# Mutating a minibinder against a Brevibacterium phosphoglycerate mutase family protein

The site on this Brevibacterium phosphoglycerate mutase family protein poses a mixed chemical problem. An exposed strand edge offers backbone hydrogen bonds, the neighboring helix presents hydrophobic side chains among charged ones, and a lysine-rich loop flanks the strand. A 63-residue minibinder has to accommodate all three at once.

Target sequence: MPTLVLARHAHATHDPMPDFDRHLTEEGEAEAALAGRFLSQFALTHLVSSPAKRTTQTGQAVVDALNDAYRGRPDFKQVELQFEPALYDATVQTWLDTINAIPENVPGAYIVGHNPIVWETVERVGGVSLKKFKPSSVAVFQLPSWDVDSFPEPTVRYFGN

Starting binder: GYFLFVLEWINGKPVLSRVYIRRPGSEEIIPVDVEEELDASSSEEAQELAEEAAKEKAAEVLS

In silico complex, binder last:
Amino acid sequence: MPTLVLARHAHATHDPMPDFDRHLTEEGEAEAALAGRFLSQFALTHLVSSPAKRTTQTGQAVVDALNDAYRGRPDFKQVELQFEPALYDATVQTWLDTINAIPENVPGAYIVGHNPIVWETVERVGGVSLKKFKPSSVAVFQLPSWDVDSFPEPTVRYFGN
Amino acid sequence: GYFLFVLEWINGKPVLSRVYIRRPGSEEIIPVDVEEELDASSSEEAQELAEEAAKEKAAEVLS
């Protein structure tokens, strides 16, 4: 059963700068590193990010943690962060299309983006309502396939605050 | 206070499985296994109860 991870970027600065260039705070860097260590228990090989600085930093911290944890495995191949520009100004359908496009043989995938759309996507995929999906939040799903029309009521695992 | 937590729905029942706690004025993060089933009637309530339980655990650990 493939593992799907939907993530919101960690805490980013609100300093005066273009939104695309907003970067993680020191707290956000700690959140991203911890999320990466938490996620290293899963076999994630398809990692997709919005191209914004804050989502890139969050996703790269996860990639680094995964590569560190996987290094000892006999068939280890480094994982890399891929970028999908459409995730920066996404809709829920953008996210569902991104999931549907994952190759059938991928054991697990990570997609990091922005609220409110990642929050709404988590609710759509999980069939749940959540009060919040704060920066650094991660939802983990075990799915029958990457076909979004085949999603049952999956178990949701929430990591965040 | 607490920094982050893990909330799982196991057989339809929400369980607060772990809390990550930060000491005031420190970058140290303390992971604490909890494994507490929450008496919630919705996923929204489960998040609220998880937050309350995480705050309580943090107060206990940091005292």

All structures and binding outcomes here are computational estimates, and none has been measured. Each candidate is compared with the baseline, the best design up to that point. Mutated residues belong to the binder, and the partners they contact belong to the target.

## L4Q/W9E/R18S/S43D

On the binder's first strand, L4 touches L34 and F159 through N161, while W9 pairs its backbone with V156. Helical S43 contacts V128 and hydrogen-bonds to the S129 backbone, and R18 has no steady partner.

Predicted affinity decreases. Q4 adds a hydrogen bond to S136, but E9 loses the backbone pairing and binder Y2 and F3 lose their contacts. A polar amide may suit the greasy surroundings of position 4 poorly, though the mutations cannot be separated.

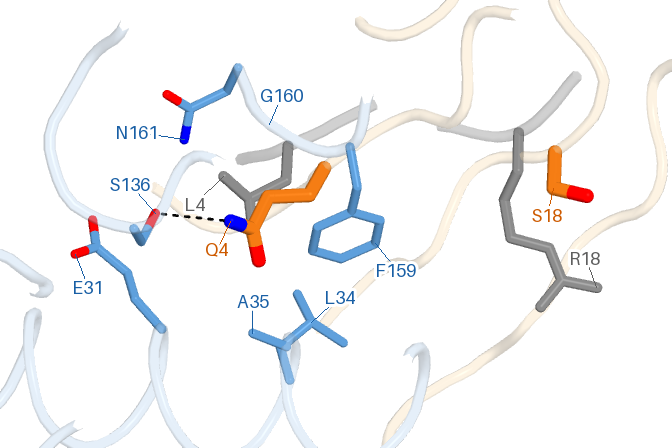
L4Q and R18S with target L34, S136 and F159, showing old side chains in gray, new ones in orange and target residues in blue. Only one of the repeated predictions is pictured each time, with dashes for its possible hydrogen bonds; a bond that most other predictions lack is treated as absent in the text.

## V6I/R18S/I29E/S43E

V6, on the first strand, rests against F38 and F159. Loop residue I29 grazes L34, S43 meets V128 and S129, and R18 is free.

The result is a large predicted loss. The binder cannot be placed reliably, so contacts offer no explanation.

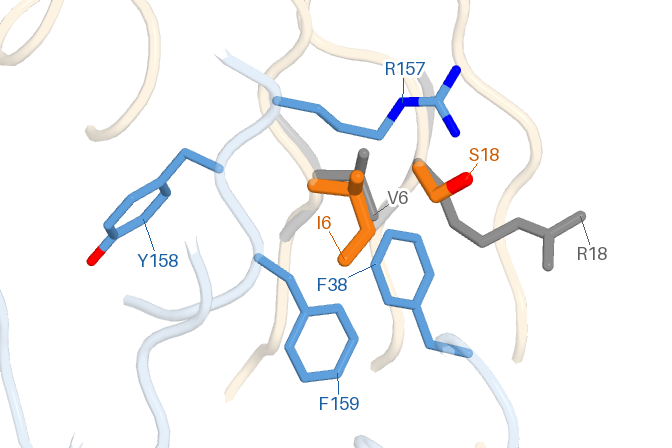
V6I and R18S, overlaid on the earlier pose, with target F38 and F159.

## F5Y/W9Y/E27T/E51D

F5 lies against Y158 and N161 and pairs its backbone with G160. W9 pairs with V156, helical E51 forms a salt bridge with K132, and binder E27 has no steady partner.

This set is predicted to weaken binding. D51 keeps the bridge, but Y5 retains only its backbone bond and Y9 loses its pairing, suggesting a loosened strand.

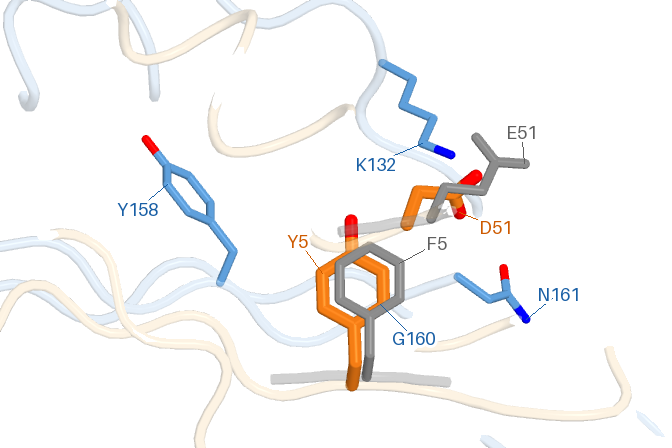
F5Y and E51D with target K132, Y158 and N161.

## V6F/Q47E

V6 sits against F38 and F159. From the binder's helix, Q47 touches L130 and hydrogen-bonds to the backbone of K131 and K132.

Predicted affinity falls sharply, and no dependable complex emerges. Crowding at position 6 or altered hydrogen bonding at 47 could be responsible.

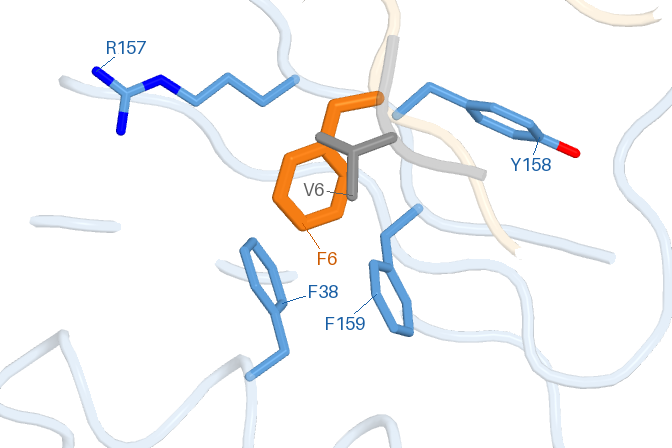
V6F with target F38 and F159.

## V6I/S43L/Q47E/E48A

Besides V6 at the aromatic pair, this candidate changes three helix residues facing the lysine-rich loop: S43 at S129, Q47 at L130 through K132, and E48, which salt-bridges to K131.

Together they are predicted to destabilize the complex severely. No credible pose remains, and several polar contacts may have failed at once.

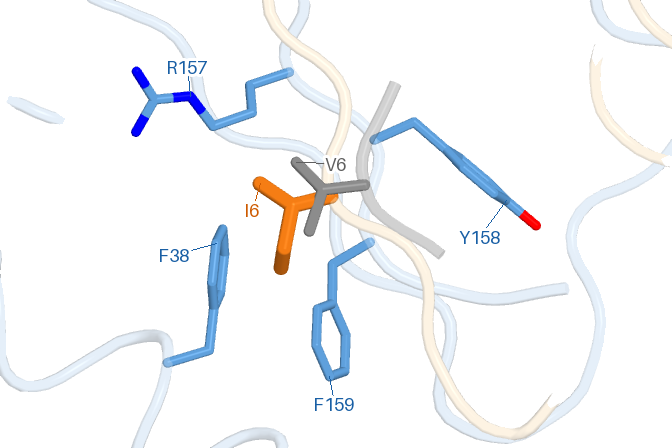
V6I, overlaid on the earlier pose, with target F38 and F159.

## Q47E

Here only Q47 changes, the residue whose amide reaches the backbone of K131 and K132.

That alone brings a large predicted loss, with no trustworthy pose. Glutamate might look attractive beside lysines, but unlike glutamine it cannot donate hydrogen bonds to backbone carbonyls. This likely matters here, and the mutation could account for both preceding results.

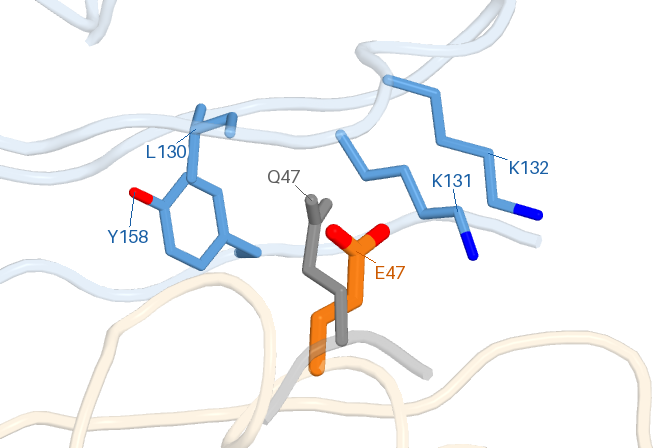
Q47E with target L130, K131 and K132.

## F5W

F5 sets its ring against Y158 and N161 while its backbone bonds to G160.

Tryptophan is predicted to weaken binding. It touches F159 instead, and the backbone bonds from position 5 to G160 and from W9 to V156 disappear. The larger ring probably pushes the paired strands out of alignment.

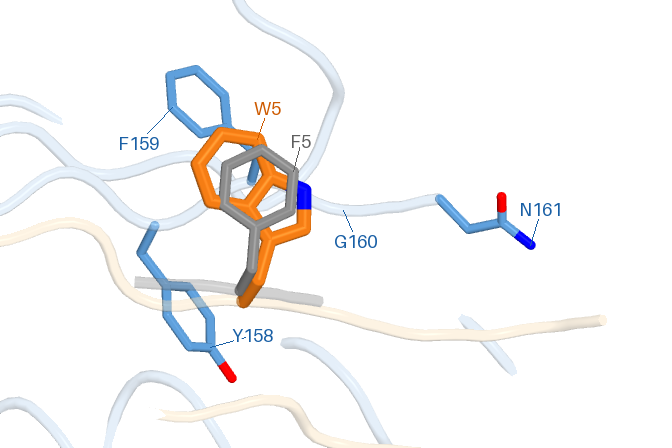
F5W with target Y158 through N161.

## V6I

V6, which contacts both F38 and F159, gains a single carbon.

Predicted affinity decreases. I6 keeps F38 but loses F159, suggesting little spare room between the target's helix and strand.

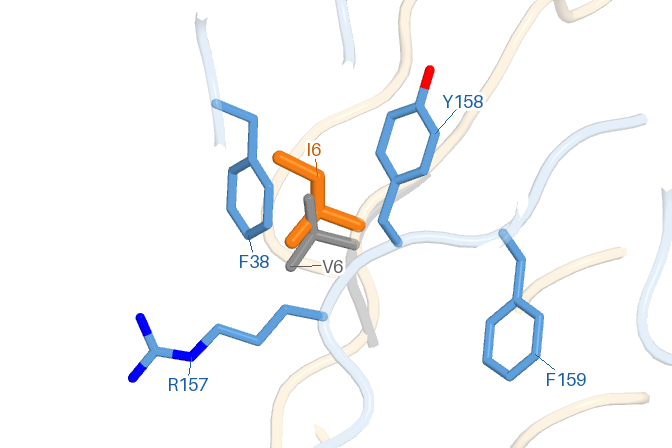
V6I with target F38 and F159.

## F3Y

Near the start of the first strand, F3 leans on target E31 and L34.

The added hydroxyl gives a predicted loss. Y3 hydrogen-bonds to target E27 but leaves E31, and binder L7 no longer rests against Y158. The new bond apparently does not repay the disturbed packing.

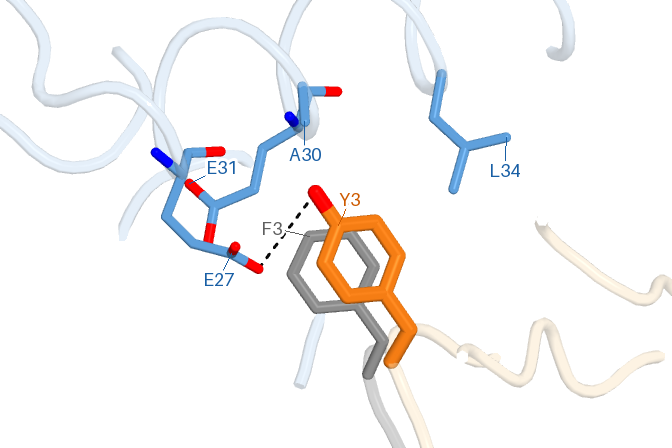
F3Y with target E27, E31 and L34.

## F5V

This candidate shrinks F5, whose ring contacts Y158 and N161.

The predicted loss is large, and the binder's position becomes uncertain. Valine favors strands but probably cannot cover the same surface. Among the side chains tried here, phenylalanine appears the best fit.

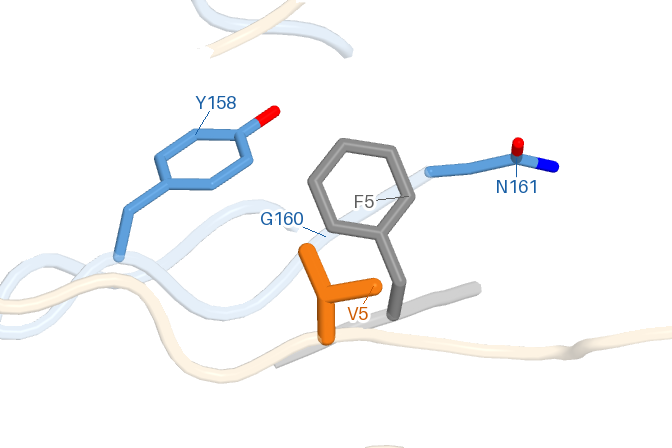
F5V with target Y158, G160 and N161.

## F3L/V6I/E8P/E48L

F3 and V6 contact the target's helix, while E8 and E48 form salt bridges with R157 and K131, respectively.

The combination is predicted to weaken binding greatly, leaving no reliable pose. It removes both acids and puts proline, which lacks a backbone NH, into the pairing strand, and either change could contribute.

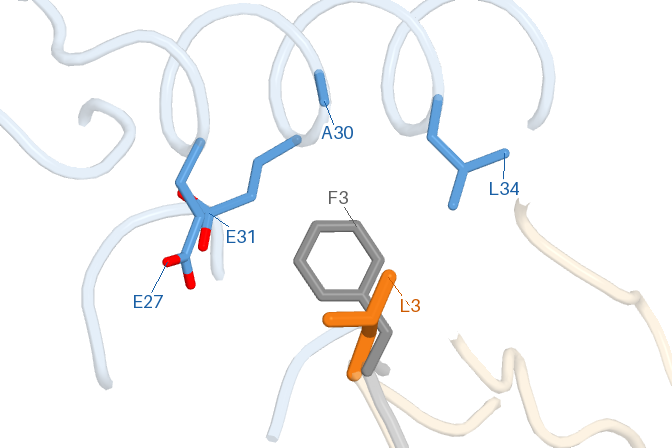
F3L, overlaid on the earlier pose, with target E31 and L34.

## F3Y/L4Q/W9E/E35G

F3 and L4 share target L34, L4 also reaches F159 through N161, and W9 pairs with V156. Binder E35 has no steady partner.

This candidate is predicted to destabilize the complex. Y3 disengages, Q4 bonds to S136 but loses F159 and G160, and E9 merely brushes R157. Reduced packing along the strand is a plausible cause.

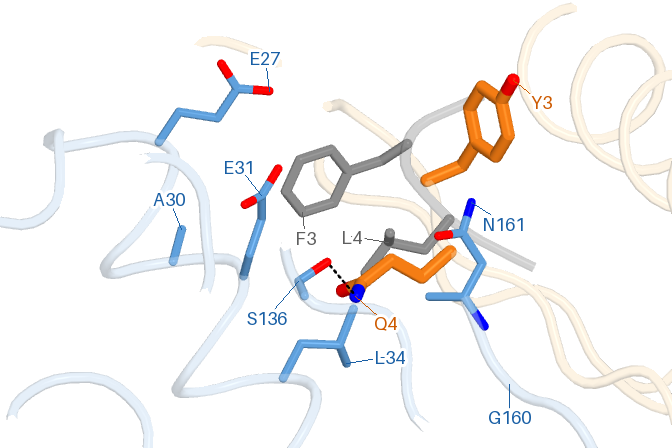
L4Q and F3Y with target E31, L34 and S136.

## L4M/W9E/P31V/E48D

L4 lies between L34 and the target's C-terminal residues, W9 pairs with V156, and E48 bridges to K131. Binder P31, on the third strand, makes no steady contact.

Predicted affinity increases, and all four mutations enter the baseline. M4 keeps leucine's partners and adds S136, D48 retains the bridge, and V31 grazes R37. Binder Y20 gains R37 and F38, and R22 gains A30, although Y2 and F3 lose packing contacts.

Flexible, nonpolar methionine may fill its space better, but no mutation is isolated. E9 again loses the V156 pairing, so that bond seems dispensable in this setting.

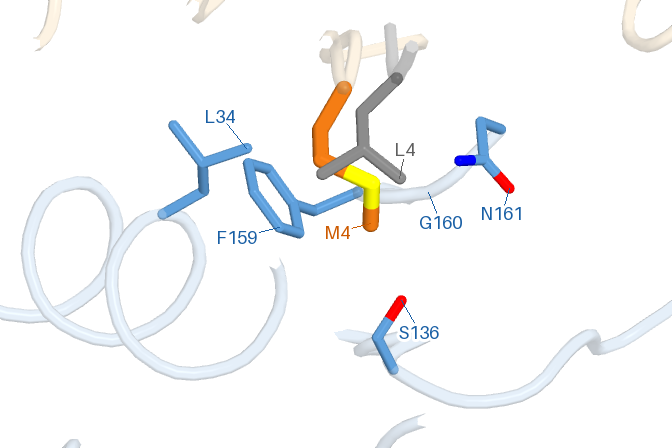
L4M with target L34, S136 and F159.

## E8Q

E8 lies alongside R157 and forms a salt bridge with it.

Neutralizing it produces a predicted loss. Q8 still touches and hydrogen-bonds to R157, so the missing charge is the likely cost.

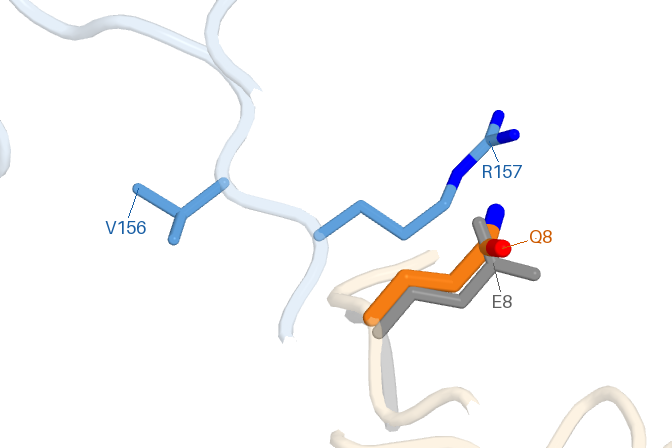
E8Q with target V156 and R157.

## R22M

R22, on the second strand, rests against A30 and L34.

Methionine is predicted to strengthen binding and joins the baseline. It touches the same two residues, probably covering this nonpolar patch without the cost of partly burying a charge.

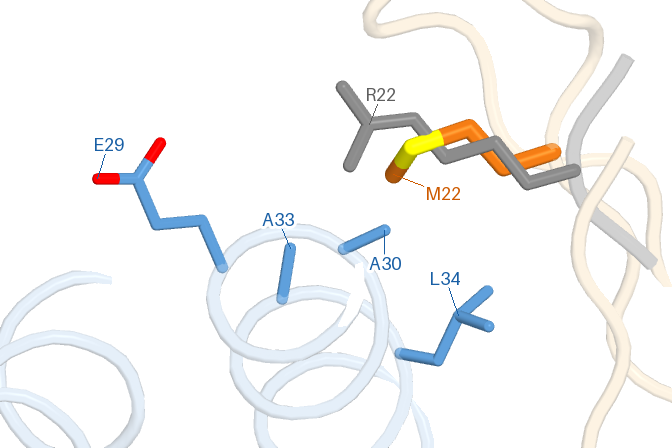
R22M with target A30 and L34.

## Y20I

Also on the second strand, Y20 spans R37, F38 and F159.

Predicted affinity drops steeply. I20 reaches only L34, and binder M4 and V6 lose contacts too. The broad ring seems to brace the binder across the target's helix and strand in a way isoleucine cannot.

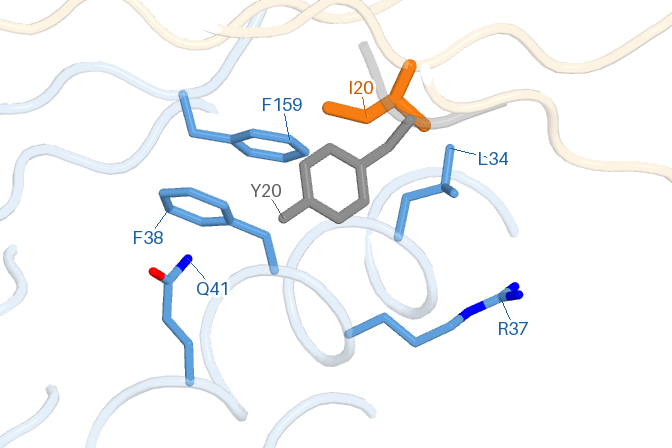
Y20I with target L34, R37, F38 and F159.

## I29D

Binder I29 now lies against L34 and R37.

Aspartate brings a large predicted loss. It forms a salt bridge with R37, but binder Y20 loses that arginine and Y2 leaves target E27 and A30. The ion pair probably cannot compensate for placing a charge beside L34 and upsetting nearby packing.

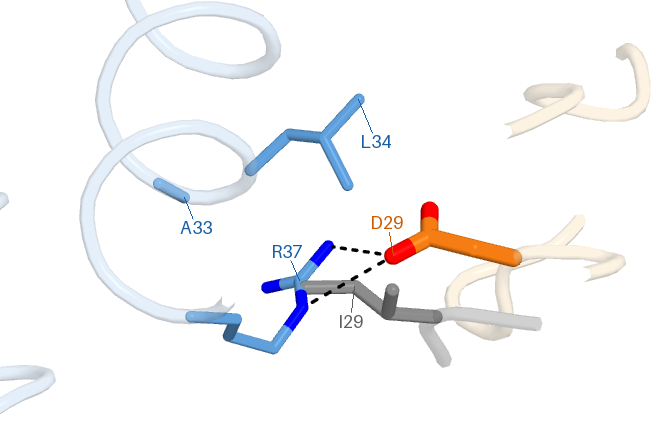
I29D with target L34 and R37.

## P24K/E27P

Binder P24 and E27 sit in a loop, and neither has a steady target contact.

The pair is predicted to stabilize the complex and is carried forward. Neither new residue engages the target, so contacts do not explain the gain. A change in loop shape or overall charge is possible.

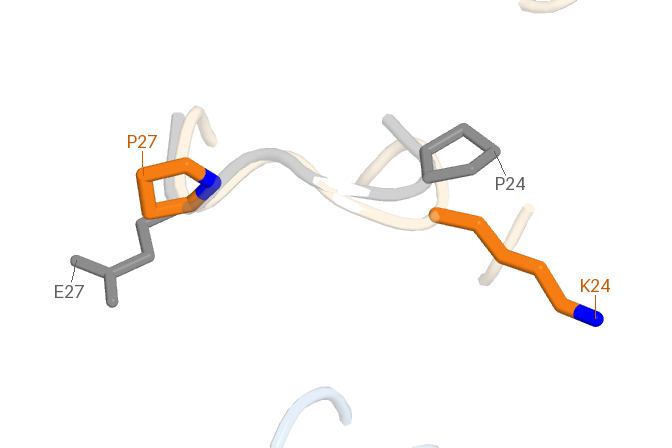
P24K and E27P, with no target residue close enough to be drawn.

## Y2D/M4L/I29E/Q47T

Y2 touches target E27 and A30, M4 reaches from L34 to S136 and the C-terminal residues, I29 meets L34 and R37, and Q47 bonds to the loop backbone.

Binding is predicted to weaken greatly. D2 disengages, L4 lacks the S136 and F159 contacts, and T47, probably too short, loses the hydrogen bonds. E29 bridges to R37 while Y20 loses it, echoing I29D. The individual costs are unresolved.

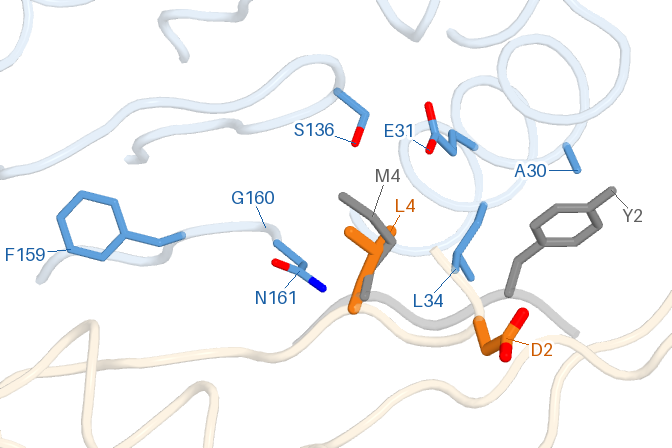
M4L and Y2D with target A30, L34, S136 and F159.

## What this target wants from a binder

The best design carries L4M/W9E/R22M/P24K/E27P/P31V/E48D. It shows a large predicted gain over the start, with a confidently modelled interface.

Final binder: GYFMFVLEEINGKPVLSRVYIMRKGSPEIIVVDVEEELDASSSEEAQDLAEEAAKEKAAEVLS

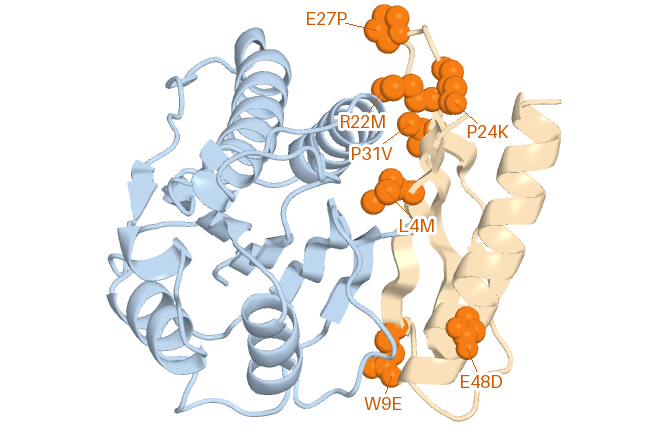
The final complex, with the target in pale blue, the binder in pale orange and side chains that differ from the start as orange spheres.

The predictions favor a binder strand that pairs through F5 and L7 with target G160 and Y158. Along it, they prefer phenylalanine at 5, compact valine at 6 and an acid at 8 facing R157. Methionine at 4 fits well, though it was introduced only in combination.

Against the target's helix, they favor a broad aromatic at binder position 20 and nonpolar side chains at 22 and 29. At the lysine-rich loop, they favor glutamine at 47, while binder D48 and E51 supply modelled salt bridges to K131, K132 and K134.

The changes to avoid, on these predictions, are resizing positions 5 or 6, shrinking Y20, neutralizing E8, and putting an acid at 29 or 47. A new hydrogen bond or salt bridge is not expected to help when it displaces good packing.